Editing an antibody Fv against a Pseudomonas carrier domain

The target was a carrier domain-containing protein from Pseudomonas.

Target sequence: MPVTREDIVDVIRKAKAIEAPDRLRPELSITEQGVDSLGLFSIVLAVQDAYGITNNDAEVDQLQTLDDLVAYANTHSA

Starting design: VH: EVQLQQSGPELEKPGASVKISCKASGYTFTSGEINWVKQSNGKSLEWIGNIYPSSGKTSYNQKFKGRATLTVDKSSSTAYMQLKSLTSEDSAVYYCARIRLLYLALGYWGQGTTLTVSS VL: DIQMTQSPASLSASVGETVTITCRASKNIHMLLAWYQQKQGKSPQLLVYNANKLAEGVPSRFSGSGSGTQFSLKINSLQPEDFGSYYCQHSLDLPYTFGGGTKLEIK

In silico complex, binder last:
């Protein structure tokens, strides 16, 4: 089953990575919406943990939006 | 490849202002924060502040608040640091640097800009 | 502000020796510590992130260790290209702060 926006929002919520993840506009930069680097770090770690993803390369540095995280999870989940 | 290219050396008098540029290439400029670091006497490193190019949001070290101003120009992928009311203690090398996300560490550094403030 | 206390401030060693540089944080920073190398006349470069992970391209003779408030950088079999200055830095919260640096001189 493909990973959805709501699946990623659920992961972020359960990890308590940020407040009110439901309010994230999925096409806009997460840091543009007031999340700092530690918050984005926490979000990415939560997603990696939820889907068993272990890469830590330049692809990860380019993750900016909720939609980027959805695509990332779909690409790397078996 | 990620590059941060800074503007050249500056010589100023006390009381003046200076603006240093940091042009980024090789990555999506809005993908992370740009940090500014002062190195005094070739040794001491101090964080000045950061800016998120995506939003323009800034945070400053209290030591520099009110004197340092960080801005970005998204269209040229360039970050700027302006420092005003210069004193001889501002003589230093200034770096821009970019966080690598899962490192939470400054993985990319500019070449540095030397500022000399002399009377 | 979190204070980072780094020691020693300077160190002389011969090629082939093993050296250890230490860094202490004034509060628990978990594993959010980086080490940087700065060769004379150059920008700092990341060596270690997350306390014990080597940045890309860093030789395996470097190793980082520690967590919480006490951290170490170890350089095994010191090479001539390793001389320069070393800095620790925390990224737990703002402001980011650096250790005072360790100048490593090769005898």
């Amino acid at each position: 089953m493909p990973v959805t926006r709501e699946d990623i929002v659920d992961v972020i919520r359960k990890a308590k990575a940020i407040e009110a993840p439901d309010r994230l506009r999925p096409e806009l930069s997460i840091t543009e919406q007031g999340v700092d680097s530690l918050g984005l770090f926490s979000i990415v770690l939560a997603v990696q943990d939820a889907y068993g993803i272990t890469n830590n390369d330049a692809e990860v540095d380019q993750l900016q939006t909720l939609d980027d995280l959805v695509a990332y999870a779909n690409t790397h989940s078996a | 490849e990620v590059q941060l290219q800074q503007s050249g050396p500056e010589l100023e008098k006390p009381g003046a202002s200076v603006k240093i540029s940091c042009k980024a290439s090789g990555y999506t400029f809005t993908s992370g924060e740009i940090n500014w670091v002062k190195q005094s006497n070739g040794k001491s490193l101090e964080w000045i502040g950061n800016i998120y190019p995506s939003s323009g949001k800034t945070s400053y070290n209290q030591k520099f608040k009110g004197r340092a101003t960080l801005t970005v120009d998204k269209s040229s992928s360039t970050a700027y640091m302006q420092l005003k009311s210069l004193t001889s203690e501002d003589s230093a090398v200034y770096y821009c640097a970019r966080i690598r996300l899962l490192y939470l560490a400054l993985g990319y550094w500019g070449q540095g800009t030397t500022l000399t403030v002399s009377s | 502000d979190i204070q980072m206390t780094q020691s020693p401030a300077s160190l002389s060693a011969s090629v082939g020796e093993t050296v250890t540089i230490t860094c202490r944080a004034s509060k628990n920073i978990h594993m959010l510590l980086a080490w940087y190398q700065q060769k004379q006349g150059k920008s700092p470069q990341l060596l270690v992130y997350n306390a014990n992970k080597l940045a890309e391209g860093v030789p395996s003779r470097f190793s980082g260790s520690g967590s919480g408030t006490q951290f170490s950088l170890k350089i095994n079999s010191l090479q001539p290209e390793d001389f320069g200055s070393y800095y620790c830095q925390h990224s737990l919260d703002l402001p980011y702060t650096f250790g005072g640096g360790t100048k490593l001189e090769i005898k």

The site combined a hydrophobic helical patch (L38, L40, F41, V44, V60) with polar neighbours, including T31, E32, S37, N56, D57, D61, Q62 and Q64. The binder's heavy and light chain residues are prefixed H: and L:, numbered sequentially along each chain; unprefixed residues are the target's.

No design was made or tested, and all structures and outcomes are predictions. Each mutant was built on and compared with the working design, the best found up to then.

1. H:E33Q neutralized a CDR-H1 residue that hydrogen-bonded to S37, and H:L102M replaced a CDR-H3 leucine resting on F41, V44, L45, N56 and V60. The mutant was predicted to bind far worse. It yielded no reliable pose, leaving the cause unclear.

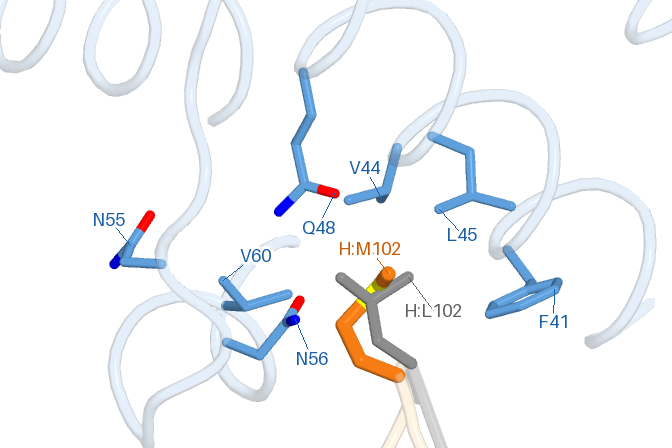
H:L102M near F41, V44, L45 and V60, with the old side chain gray, the new one orange and target residues blue. Here and below, any dashes link polar atoms that lie close in one sampled model; some don't hold up in repeat predictions, and the text doesn't count them.

2. H:T28V removed a CDR-H1 hydroxyl where threonine hydrogen-bonded to Q62. H:L101V shortened a CDR-H3 leucine lying against L40, F41 and V44. The pair was superior by the score and became the working design. H:V28 merely packed against Q62, while H:V101 lost F41 but kept its backbone bond to D61. These contacts did not explain the gain.

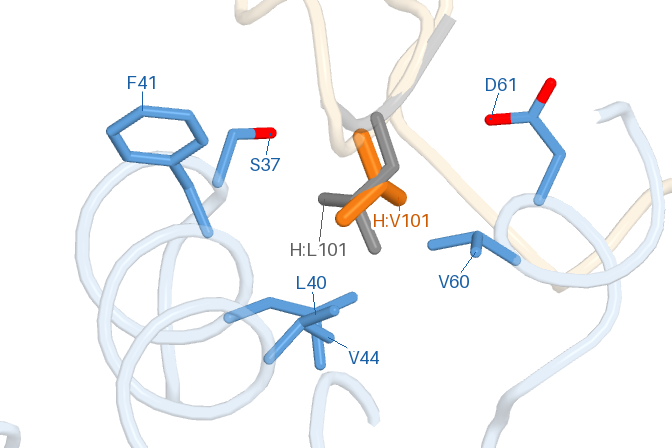
H:L101V beside L40, F41, V44 and D61.

3. H:V28T restored threonine against Q62, and H:L102S put a small polar residue where leucine touched V44, Q48, N56 and V60. This mutant was predicted to bind better, and both edits were kept. The Q62 bonds returned, and H:S102 bonded to D61 through both backbone and side chain. A hydroxyl suits a carboxylate, though either edit could have supplied the gain.

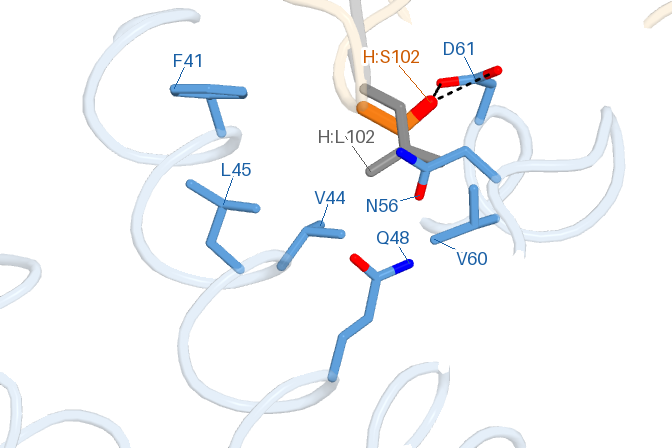
H:L102S among V44, N56, V60 and D61.

4. H:V101L lengthened the valine that touched L40 and bonded to D61, while L:H30N changed a CDR-L1 residue with no lasting target contact. Together they were expected to reduce affinity sharply. The leucine reached F41 but lost its D61 bond, and H:T28 let go of Q62. The lost hydrogen bonds may have outweighed the added packing.

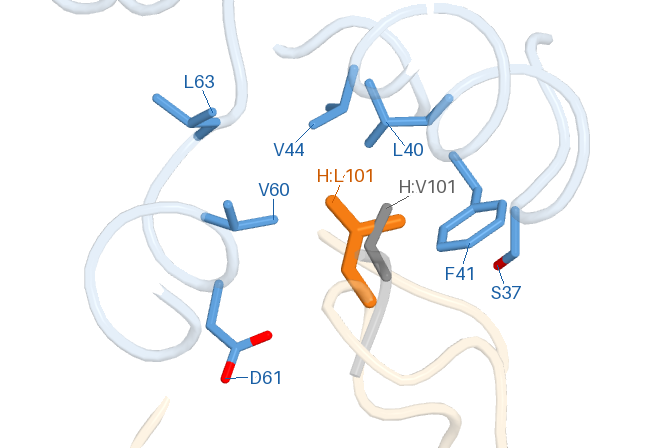
H:V101L near L40, F41 and D61.

5. H:V101L, at the L40 contact, was next paired with H:Y103E, replacing a CDR-H3 tyrosine that leaned on N56. The result was far inferior by the score. H:L101 covered L40, F41 and V60 and kept the D61 bond, but H:E103 sat near D57. Repulsion between the two acids was a plausible cause.

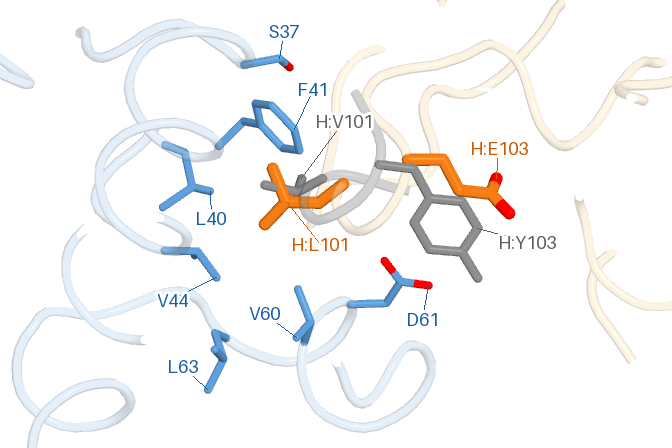
H:V101L and H:Y103E, with L40, F41, V60 and D61.

6. H:I99L altered a CDR-H3 residue grazing S37, H:V101L again enlarged the valine on L40, and H:Y103S removed the ring on N56. The mutant was predicted to bind far better and became the working design. H:L101 now packed against L40, F41, V44, V60 and D61, H:S103 skimmed F41, and L:L32 met L38. Since the same leucine appeared in mutants 4 and 5, its value probably depended on its neighbours; a small, neutral residue at H:103 may have let the loop settle.

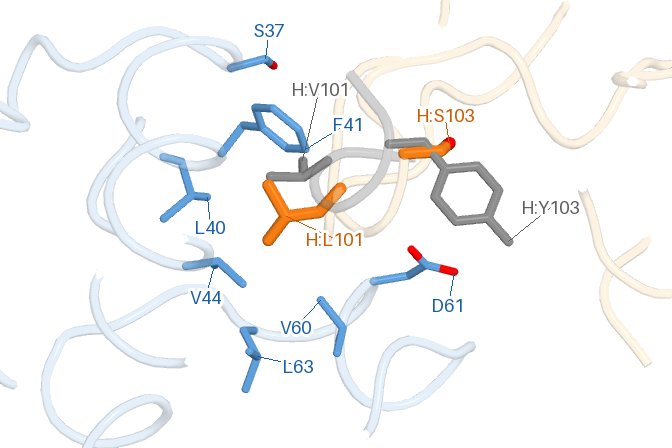
H:V101L and H:Y103S, with L40, F41, V44 and V60.

7. H:T28H and H:T30V replaced the threonines bonded to Q62 and Q64, and H:L99N made a residue at the edge of S37 polar. The combination was expected to hurt badly. No dependable pose emerged, so losing both hydroxyls was only a possible explanation.

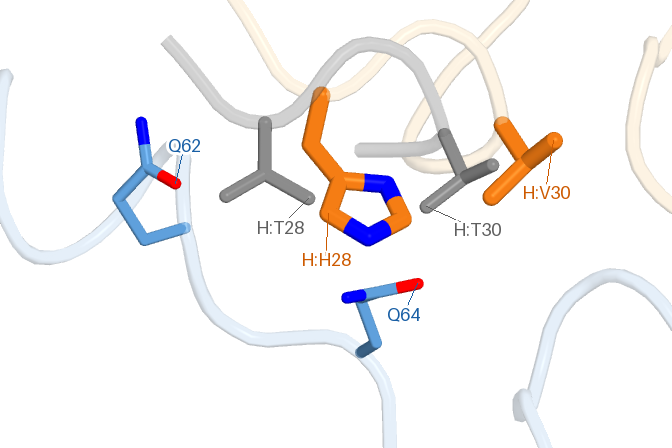
H:T28H and H:T30V beside Q62 and Q64.

8. H:Y27R in CDR-H1 and H:Y108H in CDR-H3 replaced tyrosines that only brushed Q62 and D61, respectively. Predicted binding was much worse. Neither new residue made a firm contact, and the bonds from H:T28 to Q62 and from H:R98 to the D61 backbone disappeared. The tyrosines may have supported the loops from behind.

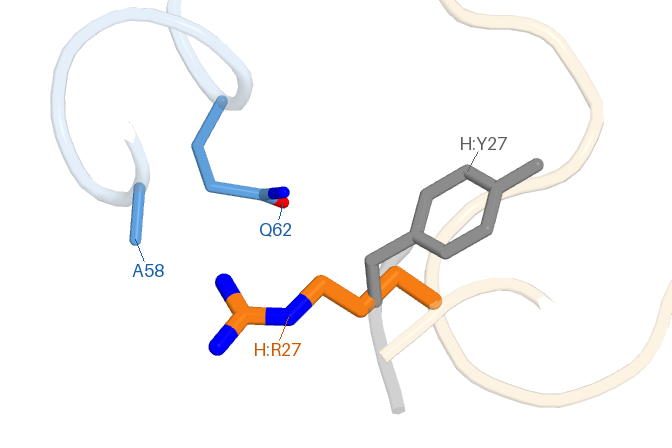
H:Y27R near A58 and Q62.

9. H:S54L and H:S55E enlarged two CDR-H2 serines, the first resting on E32 and the second just reaching it, while H:Y108V removed the ring near D61. This mutant was inferior by the score. Both new CDR-H2 residues packed against E32, but H:T28 and H:R98 each lost a bond. An acid beside E32 may also have been unfavorable.

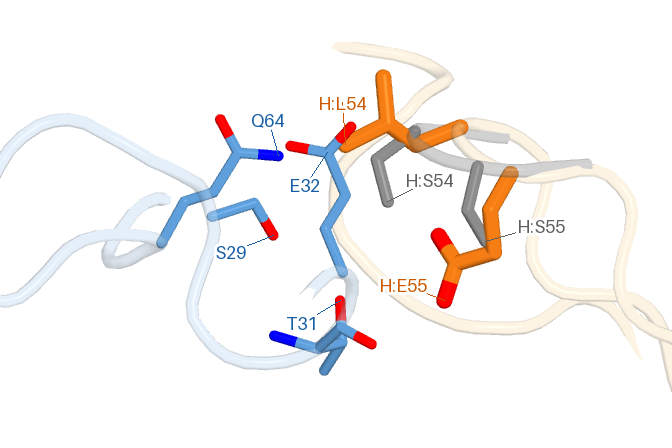
H:S54L and H:S55E near T31 and E32.

10. H:S31R enlarged a CDR-H1 serine lying against Q62 and Q64, and L:L92V trimmed a CDR-L3 leucine that grazed L38. A large reduction in affinity was expected. Both positions kept their partners, but the H:T28 and H:R98 bonds vanished, suggesting a small shift in the pose.

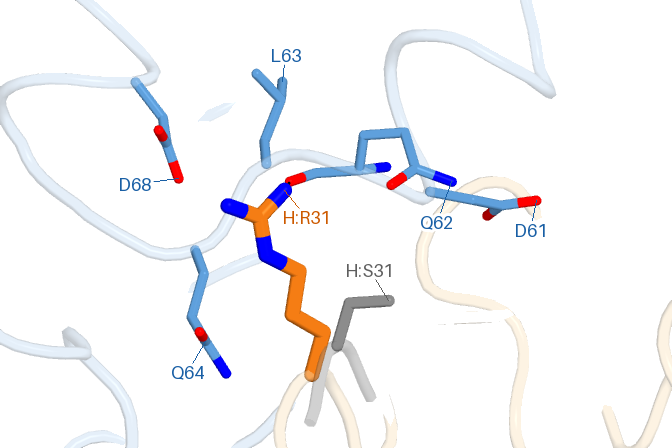
H:S31R beside Q62 and Q64.

11. H:L101I changed the branching of the leucine on the hydrophobic patch, H:S102L replaced the serine bonded to N56 and D61, and H:S103Y returned a ring to the position skimming F41. The mutant was predicted to bind far worse. H:I101 packed only against L40 and F41, and H:L102 gained hydrophobic contacts but made no hydrogen bonds. Extra bulk apparently could not compensate.

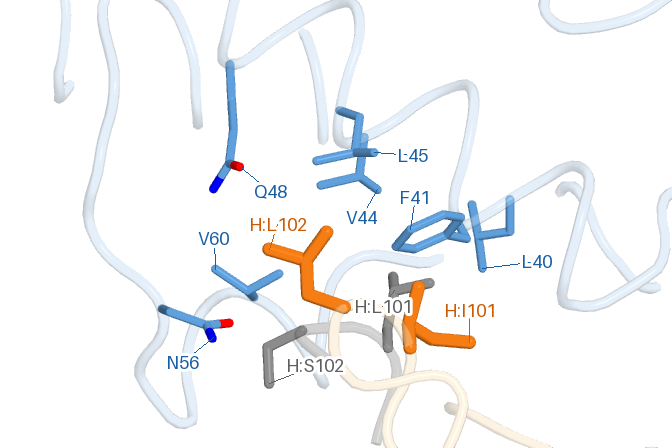
H:S102L and H:L101I among L40, F41, V44 and N56.

12. H:T28R replaced the threonine bonded to Q62, and H:L101F put a ring on the hydrophobic patch. The pair was expected to hurt considerably. H:R28 still bonded to Q62 and added a salt bridge to D68, while H:F101 reached L63 but lost F41. H:S102 parted from N56 and L:L32 from L38, so the larger residues may have displaced their neighbours.

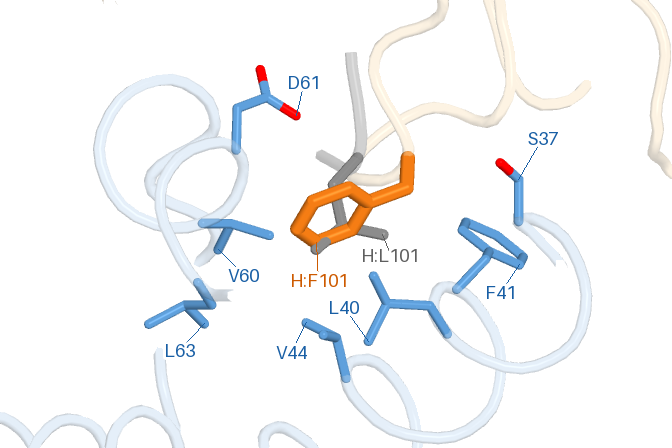
H:L101F near L40, F41, V44 and L63.

13. H:T30R replaced the threonine bonded to Q64, and H:S102G removed the hydroxyl bonded to D61. By the score, this was far inferior. Both new residues made only glancing contacts. H:R98 and H:R100 gained salt bridges to D61 and D57, respectively, which seemingly did not repay the lost hydrogen bonds.

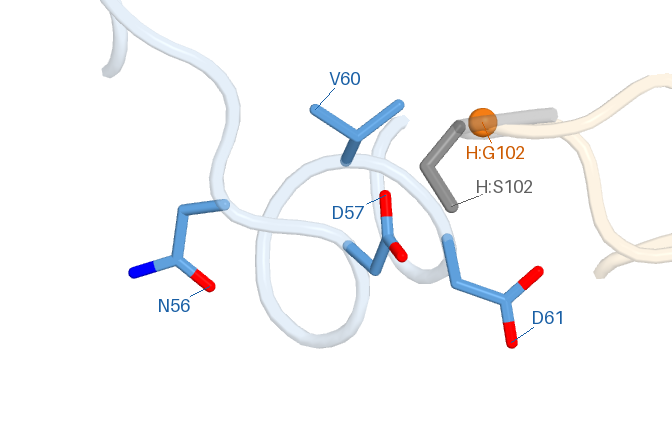
H:S102G near N56, D57, V60 and D61.

14. H:T30S trimmed the partner of Q64, H:R98G removed the CDR-H3 arginine bonded to the D61 backbone, and H:L104E put a charge where a CDR-H3 leucine covered S37, L38 and F41. Binding was predicted to be far worse, and no trustworthy pose was found. Burying a carboxylate against nonpolar residues is usually costly, although that edit was not isolated.

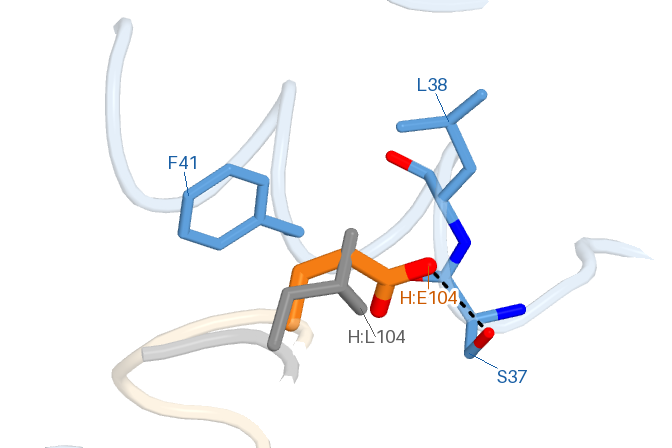
H:L104E beside S37, L38 and F41.

15. H:S31P replaced the serine against Q62 and Q64, H:Y52F removed the hydroxyl of a CDR-H2 tyrosine that touched T31 and bonded to S37, and H:L104N made the leucine over S37, L38 and F41 polar. The edits were expected to reduce affinity greatly. H:P31 kept only Q64, H:F52 scarcely met S37, and H:N104 kept only F41. All three losses may have contributed.

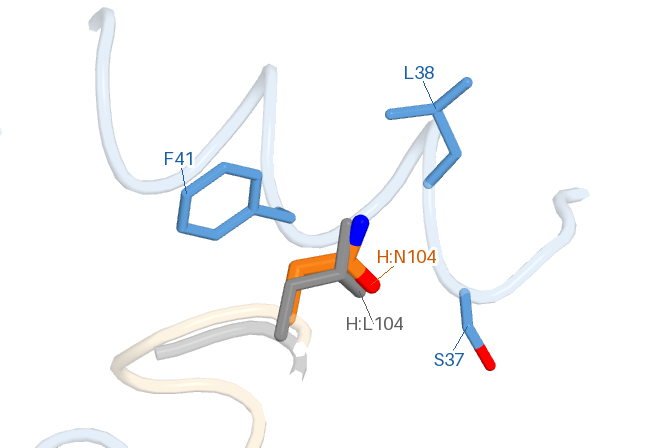
H:L104N near S37, L38 and F41.

16. H:S31G stripped the side chain facing Q62 and Q64, while L:L32V shortened the CDR-L1 leucine on L38. The mutant proved much inferior by the score. Glycine only brushed Q64, valine fell short of L38, and the H:T28 and H:R98 bonds were lost. Both residues were probably too small to fill their places.

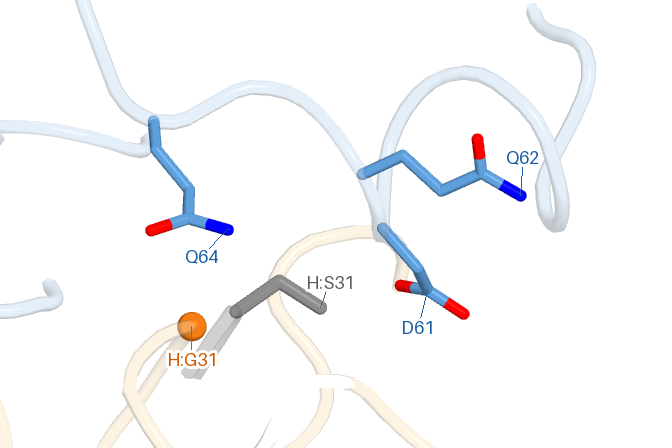
H:S31G beside D61, Q62 and Q64.

17. H:T30H replaced the partner of Q64, H:R100A removed a CDR-H3 salt bridge to D61, and H:S102A removed the hydroxyl bonded to that same aspartate. Much worse binding was predicted. H:H30 and H:A100 hardly reached their former partners, and H:A102 held D61 only through its backbone. Leaving that carboxylate with fewer partners was a likely cost.

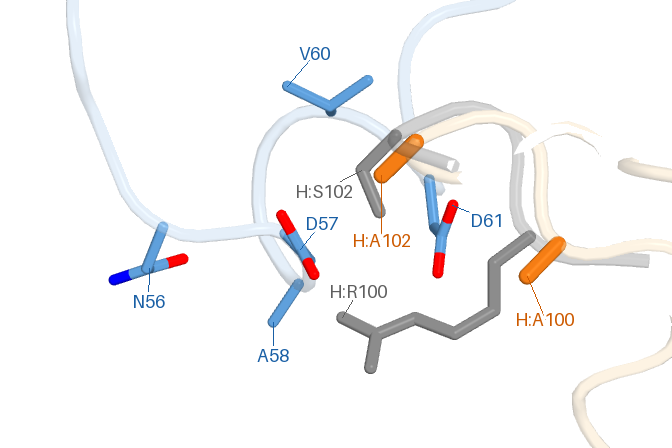
H:S102A and H:R100A near D57, V60 and D61.

18. H:Y52F removed the hydroxyl bonded to S37, and H:L99Q made a residue grazing S37 polar. These edits were expected to hurt substantially. H:F52 packed against T31 and D36 without bonding to S37, while H:Q99 added no firm contact. As in mutant 15, the missing hydroxyl probably mattered, though it was never removed alone.

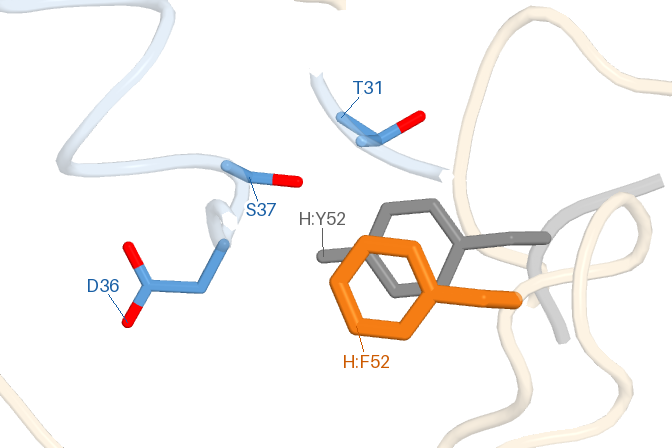
H:Y52F beside T31, D36 and S37.

Mutant 6 was the best overall, predicted to bind far better than the start and modelled with a confident interface. Its net edits were H:I99L, H:L102S and H:Y103S, since H:28 and H:101 had returned to their original residues.

Final design: VH: EVQLQQSGPELEKPGASVKISCKASGYTFTSGEINWVKQSNGKSLEWIGNIYPSSGKTSYNQKFKGRATLTVDKSSSTAYMQLKSLTSEDSAVYYCARLRLSSLALGYWGQGTTLTVSS VL: DIQMTQSPASLSASVGETVTITCRASKNIHMLLAWYQQKQGKSPQLLVYNANKLAEGVPSRFSGSGSGTQFSLKINSLQPEDFGSYYCQHSLDLPYTFGGGTKLEIK

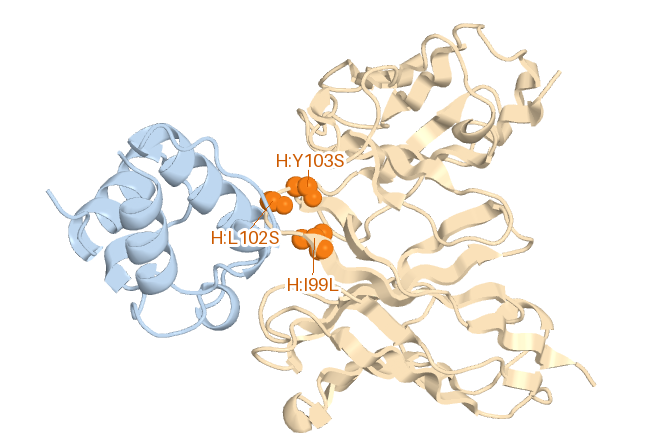
The final complex, with the target pale blue, the binder pale orange and side chains differing from the start as orange spheres.

Because edits always came in groups, the preferences at single positions remain inferences. The predictions favored leucines on the hydrophobic patch: H:L101 over L40, F41, V44 and V60, H:L104 over L38 and F41, and L:L32 against L38. Around D61 they favored hydrogen-bond donors and positive charge, supplied by H:R98, H:R100, the H:L101 backbone and H:S102, with a small, neutral neighbour at H:103. At the polar rim, they favored H:T28 for Q62, H:T30 for Q64, a serine at H:31, H:E33 and H:Y52 for S37, and L:Y49 for N56.

The predictions argued against acids near D57 or E32, polar residues at H:99 or H:104, and removing the hydroxyls at H:52 or H:102. New salt bridges or added bulk did not rescue mutants that lost existing hydrogen bonds.